# Designing a minibinder for a response regulator receiver protein

The target is a response regulator receiver domain-containing protein from Gammaproteobacteria.

Target sequence: MSGETGAYRVLLVDDEANVLNALRRCLSFINIDMLGGQGIQVETYTSTEQALERMESEDFDLVISDYRMPEMSGVEFLSRAIELQPHIARMILSGYADRDAILASINETQVSRFLCKPWDDGELRNLVASTLVQSRIIREALQQAASGKKTAATGRLAVASELDRLESEFPGITRIQRAEDGGIILSLDDDL

Starting binder sequence: QSVFELLAKLKKKGRKSGKKKKFPPGNDKAIFMYMYKAVRKHSKIDPIETYEDVQFYLFLILNQ

Every structure and every effect on binding described here comes from computation, not from measurement.

## Helix 3 and the target strand around Arg113

Round 1 makes the mutation E52F in the binder's helix 3, where Glu52 rests against the target's Ser112. Predicted affinity is essentially unchanged, and the parent sequence stays. Phe52 touches the same serine and finds no other partner, so the ring seems to add bulk without adding useful contact.

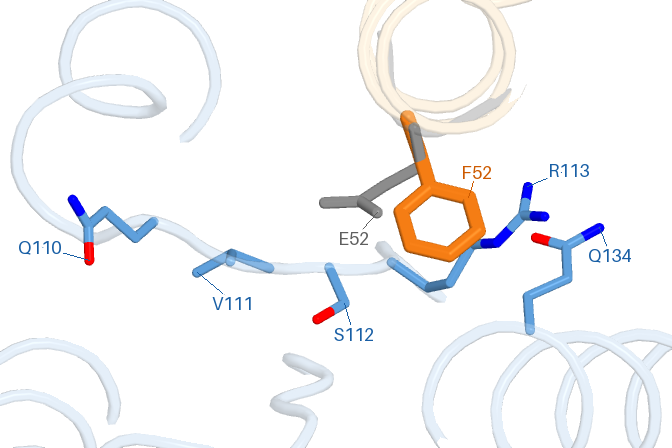
E52F near the target's Ser112, Arg113 and Gln134, with the old side chain gray, the new one orange and target residues blue. These views use one predicted model apiece and draw its polar contacts as dashes; the text counts only contacts that most of the models share.

Round 2 replaces the same glutamate with E52N. This design ranks better and becomes the parent sequence. Asn52 lies against the target's Arg113 and hydrogen bonds to the backbone of Phe114, although the binder's Asp53 loses its salt bridge to Arg113. A short amide can both donate and accept hydrogen bonds, which probably suits the backbone along this strand.

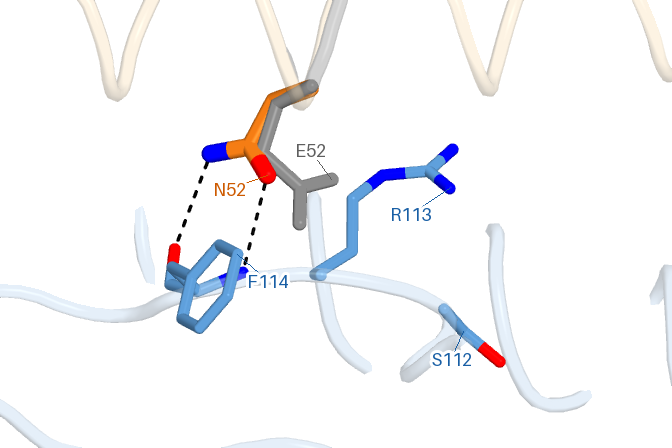
E52N beside the target's Ser112, Arg113 and Phe114, with the old binder overlaid on the new pose.

## The binder's helices and the target's C-terminal region

Round 3 combines E5G/L60I. The binder's Glu5, in helix 1, touches the target's Phe170, while its Leu60, in helix 3, meets Val159, Glu162 and Leu163. The ranking holds level, and neither mutation is kept. Gly5 only grazes Phe170, and Ile60 gives up Val159 but retains the other partners, which may be enough.

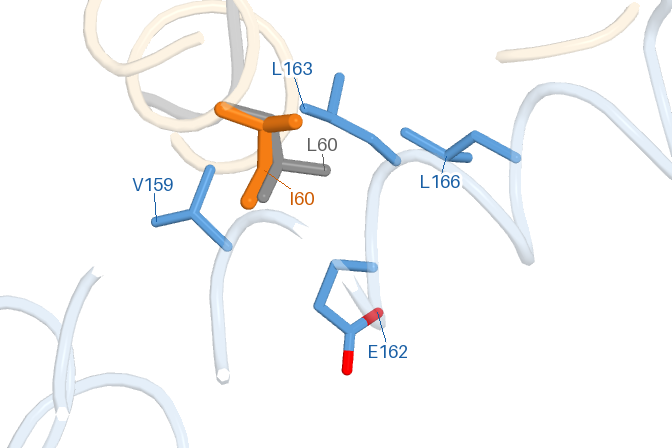
L60I among the target's Val159, Glu162, Leu163 and Leu166.

Round 4 tests K11L/P25S. Lys11 in helix 1 hydrogen bonds to the target backbone at Gly172, Ile173 and Arg175 and touches Leu188; the binder's loop residue Pro25 lies along Asp181, Gly182 and Gly183. Predicted binding barely moves, so the parent stands. Leu11 contacts the target's Ile173, Ile176 and Leu188, and Ser25 keeps only Asp181. The binder's Arg15 now bonds to the Gly172 and Arg175 backbone, perhaps covering for the missing lysine.

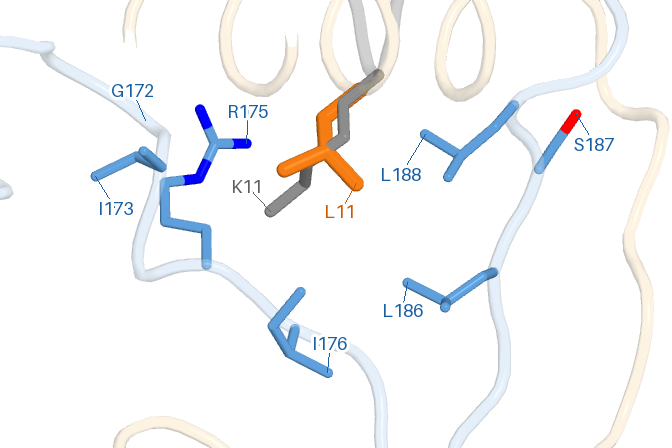
K11L with the target's Gly172, Ile173, Arg175, Ile176 and Leu188.

Round 5 introduces Y34Q/F59L. Tyr34, in the binder's helix 2, lies against the target's Leu186 and Leu188 and hydrogen bonds to the Leu188 backbone. Phe59 in helix 3 covers the target's Gln134, Ile137 and Val159. The pair is predicted to diminish binding and is dropped. Gln34 retains only Leu186, and Leu59 just brushes Ile138. Losing aromatic coverage of hydrophobic surface is a plausible cause, but either mutation could be responsible.

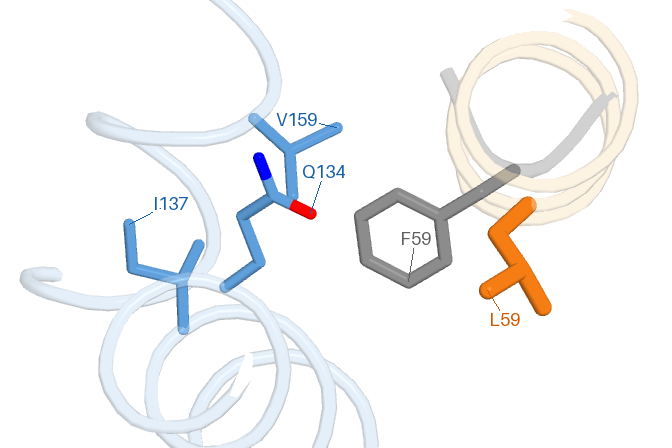
F59L facing the target's Gln134, Ile137 and Val159.

## Helix 3, helix 2 and the binder's strand

Round 6 makes I48V in helix 3, where Ile48 contacts the target's Arg99, Phe114 and Cys116. The variant ranks alongside the parent and is not adopted. Val48, one carbon smaller, reaches only Phe114, suggesting that isoleucine's additional contacts contribute little.

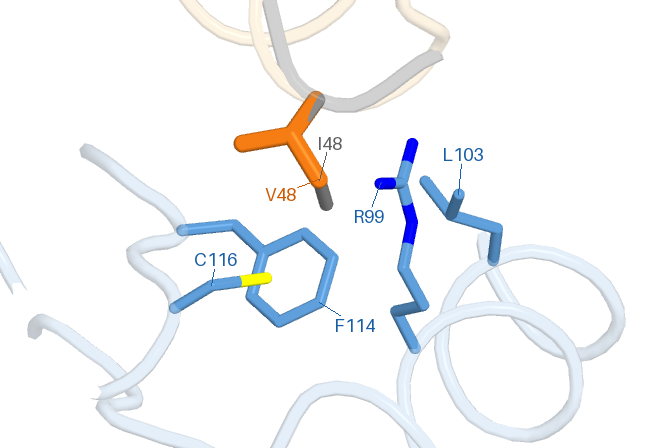
I48V near the target's Arg99, Leu103, Phe114 and Cys116.

Round 7 pairs E5D/I31A. Glu5 touches the target's Phe170, and Ile31 in helix 2 touches its Ile184. Predicted affinity neither rises nor falls appreciably, and the parent is retained. Asp5 still meets Phe170, whereas Ala31 hardly reaches Ile184 or Leu186. The binder's Phe23 gains contact with both of those residues and may make up the difference.

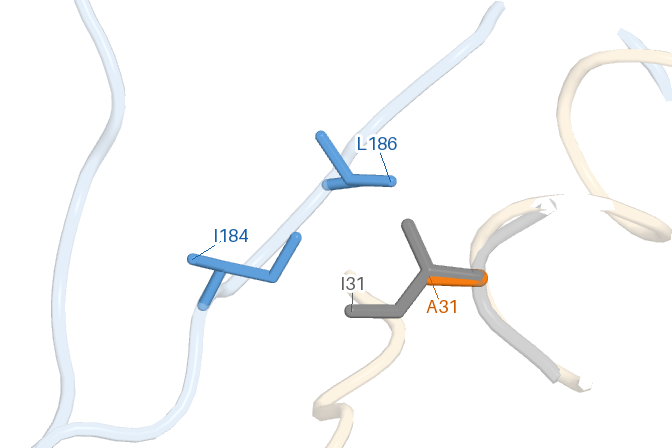
I31A opposite the target's Ile184 and Leu186.

Round 8 places K22Y in the binder's strand, where Lys22 leans on the target's Ile185. The ranking is about the same, so lysine stays. Tyr22 moves to the target's Ala179 and Asp181 and hydrogen bonds to the aspartate, apparently trading one set of contacts for another of similar worth.

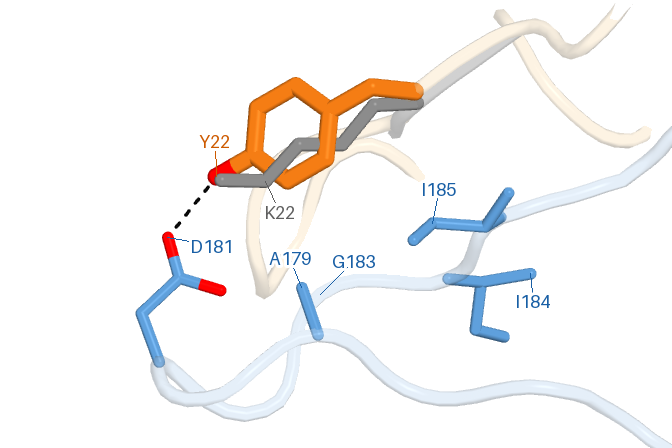
K22Y among the target's Ala179, Asp181 and Ile185.

## Tyr57 and the target loop at Ile173

Round 9 applies N52E/Y57E, both in helix 3. Asn52 touches the target's Arg113 and bonds to the Phe114 backbone; Tyr57 lies against the target's Ile173 and bonds to its backbone. Predicted affinity falls, and the pair is discarded. Glu52 returns to Ser112, and Glu57 touches Ile173 without the hydrogen bond. Reversing round 2 could explain the decline by itself, so the cost of Y57E is uncertain.

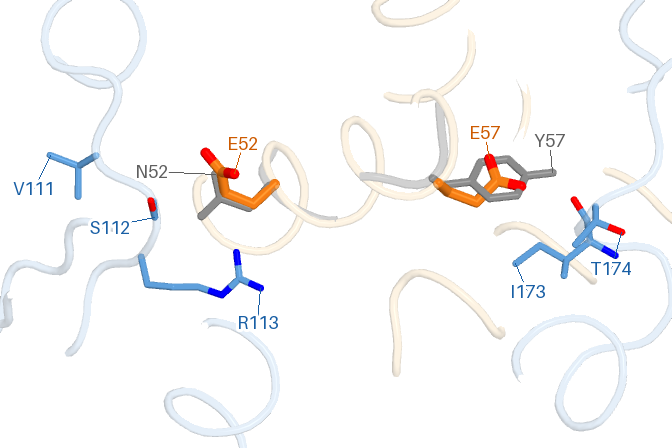
N52E/Y57E with the target's Ser112, Arg113 and Ile173, the old binder superimposed on the new pose.

Round 10 tries S17N/Y57R. Ser17 in helix 1 scarcely reaches the target's Ser187, and Tyr57 again starts from its hold on Ile173. This design is predicted to bind far more weakly and is set aside. Asn17 only skims the target's Asp189, while Arg57 leaves Ile173 for Leu166 and a salt bridge with Glu162. Since position 17 makes so little contact, losing the tyrosine is the likelier cause, though it is not tested alone. A new salt bridge does not guarantee a better design.

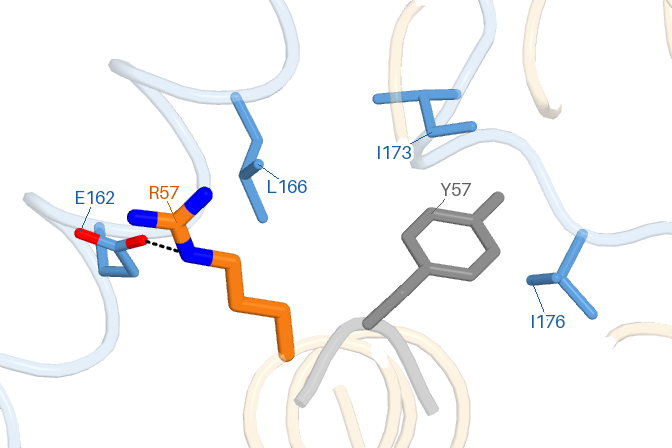
Y57R among the target's Glu162, Leu166, Ile173 and Ile176.

## Positions 11 and 48 and their target surfaces

Round 11 brings together K11Q/I48F. Lys11 bonds to the target backbone at Gly172, Ile173 and Arg175 and touches Leu188, while Ile48 meets the target's Arg99, Phe114 and Cys116. Predicted affinity increases, and both mutations enter the parent sequence. Gln11 keeps only Leu188, with the binder's Arg15 picking up a bond to Gly172. Phe48 retains isoleucine's partners and adds Ile102 and Leu103. Fuller coverage of this hydrophobic patch is an attractive explanation, but the pairing prevents crediting either mutation alone.

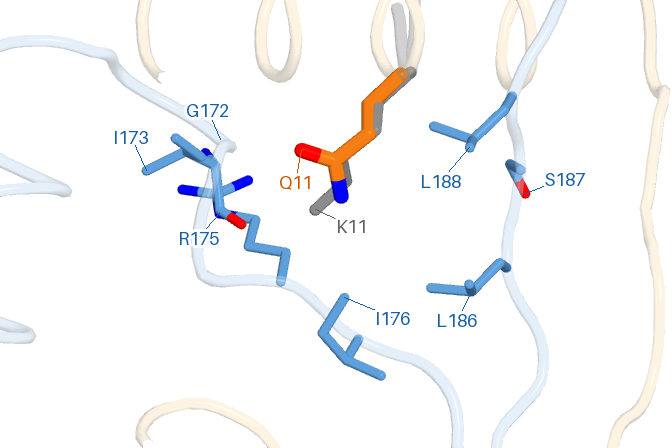
K11Q beside the target's Gly172, Ile173, Arg175 and Leu188.

Round 12 tests Q11L/K20T. Gln11 touches the target's Leu188, and the binder's loop residue Lys20 touches Ile185 and hydrogen bonds to Gln177. There is no clear change in predicted binding, and the parent carries on. Leu11 adds the target's Ile173 and Ile176, while Thr20 keeps Ile185 but loses the hydrogen bond. Position 11 may simply be tolerant, although a gain and a loss could be cancelling.

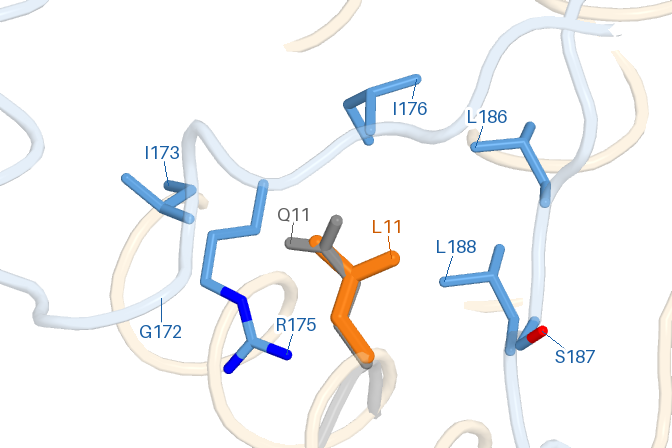
Q11L near the target's Ile173, Ile176 and Leu188.

## Along helix 3 and its neighbors

Round 13 makes N52Y, replacing the asparagine that touches the target's Arg113 and bonds to the Phe114 backbone. The design ranks worse, so Asn52 remains. Tyr52 spreads over the target's Ser112, Arg113 and Gln134 and hydrogen bonds to Gln134, but the bond to Phe114 is gone. Glutamate and phenylalanine also lack that bond, which suggests that it matters more here than breadth of contact.

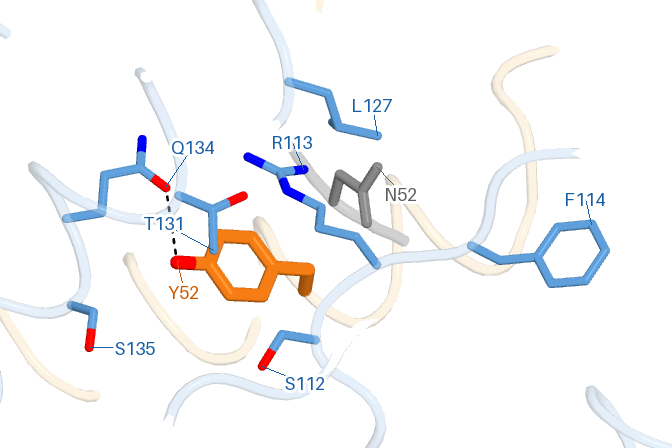
N52Y with the target's Ser112, Arg113, Phe114 and Gln134.

Round 14 combines K22E/F48L. In the current parent, Lys22 touches the target's Ala179 and Ile185 and forms a salt bridge with Asp181; Phe48 spans Arg99, Ile102, Leu103, Phe114 and Cys116. Predicted affinity decreases, and neither mutation survives. Glu22 puts a negative charge close to Asp181, and Leu48 shifts to Ile106, Arg113 and Phe114. Charge repulsion, poorer coverage of the patch, or both could account for the result.

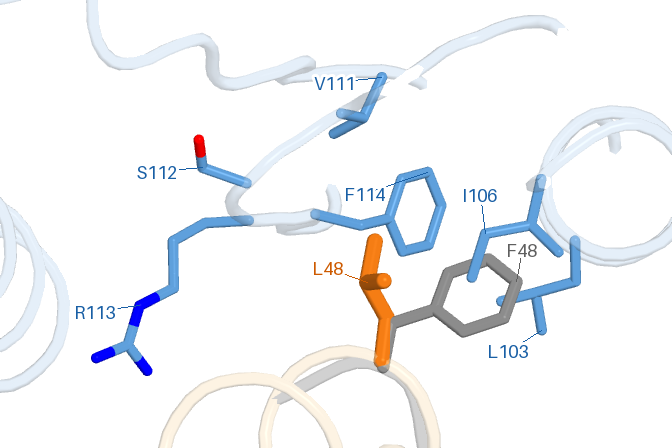
F48L near the target's Leu103, Ile106, Arg113 and Phe114, with the old binder overlaid on the new pose.

Round 15 introduces N63I at the end of helix 3, where Asn63 makes only glancing contact with the target's Ile137 and Val159. It ranks on a par with the parent and is left behind. Ile63 settles against Val159, but extra hydrophobic contact at this edge appears to bring little.

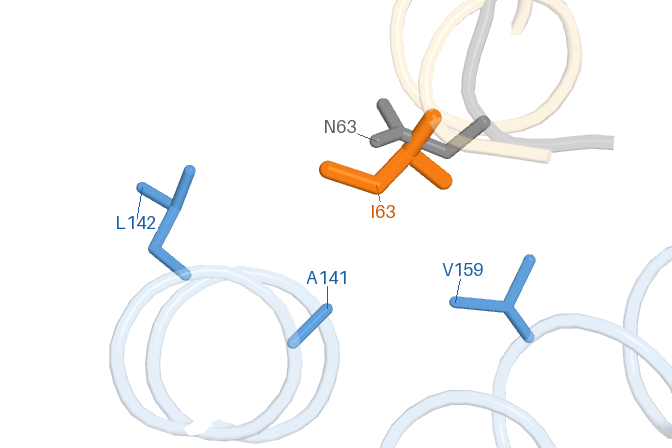
N63I beside the target's Ala141, Leu142 and Val159, the old binder superimposed on the new pose.

Round 16 applies Y34R/I61M. Tyr34 contacts the target's Leu186 and Leu188, while Ile61 in helix 3 touches Ile176 and hydrogen bonds through its backbone to Arg178. The variant is predicted to bind more weakly, leaving the parent in place. Arg34 keeps both leucines and adds a bond to the Leu188 backbone and a salt bridge with Asp190, as the binder's Lys41 loses its own bridge to that aspartate. Met61 keeps its contacts and adds Thr174. These contacts do not readily explain the decline.

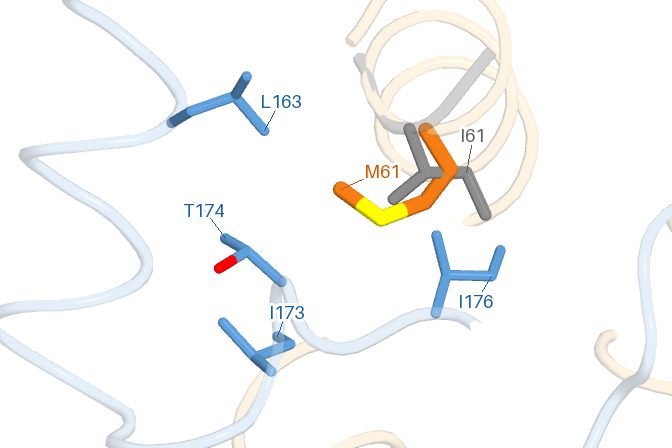
I61M among the target's Leu163, Ile173, Thr174 and Ile176.

## What the target wants from a binder

The best design is the one from round 11, carrying K11Q/I48F/E52N. It ranks far better than the starting binder, and its interface is predicted with confidence.

Final binder sequence: QSVFELLAKLQKKGRKSGKKKKFPPGNDKAIFMYMYKAVRKHSKIDPFETYNDVQFYLFLILNQ

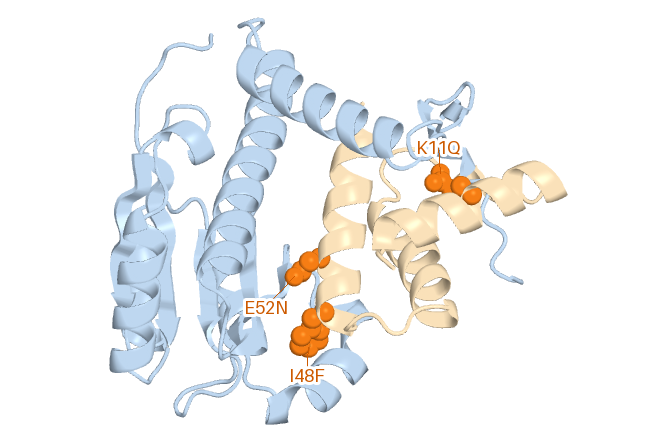
The final complex, with the target pale blue, the binder pale orange and side chains that differ from the start as orange spheres.

The clearest preferences lie in the binder's helix 3. The predictions favor asparagine at position 52, a small polar side chain that reaches the backbone of the target's Phe114, over glutamate or an aromatic ring. With evidence only from paired mutations, they also favor phenylalanine at 48, covering the target's Ile102, Leu103, Phe114 and Cys116, and tyrosine at 57, touching and hydrogen bonding to Ile173.

The target's C-terminal region offers a second anchor. The binder's Lys21 and Phe23 pair backbone to backbone with the target's Leu186 and Ile184, and its Lys19, Lys22 and Lys41 form salt bridges with nearby aspartates. The predictions lean toward keeping Tyr34 against the target's Leu186 and Leu188, and Phe59 against Ile137 and Val159, again on paired evidence. Binder positions 5, 11, 20, 25, 31, 60 and 63 appear to tolerate the substitutions tried.

The predictions argue against a charged residue at binder position 57, an acid at 22 beside the target's Asp181, and shrinking the aromatic side chains, though each was tested only alongside another mutation. Added contacts alone are a poor guide: Tyr52 and Arg34 both make new ones in designs that rank worse.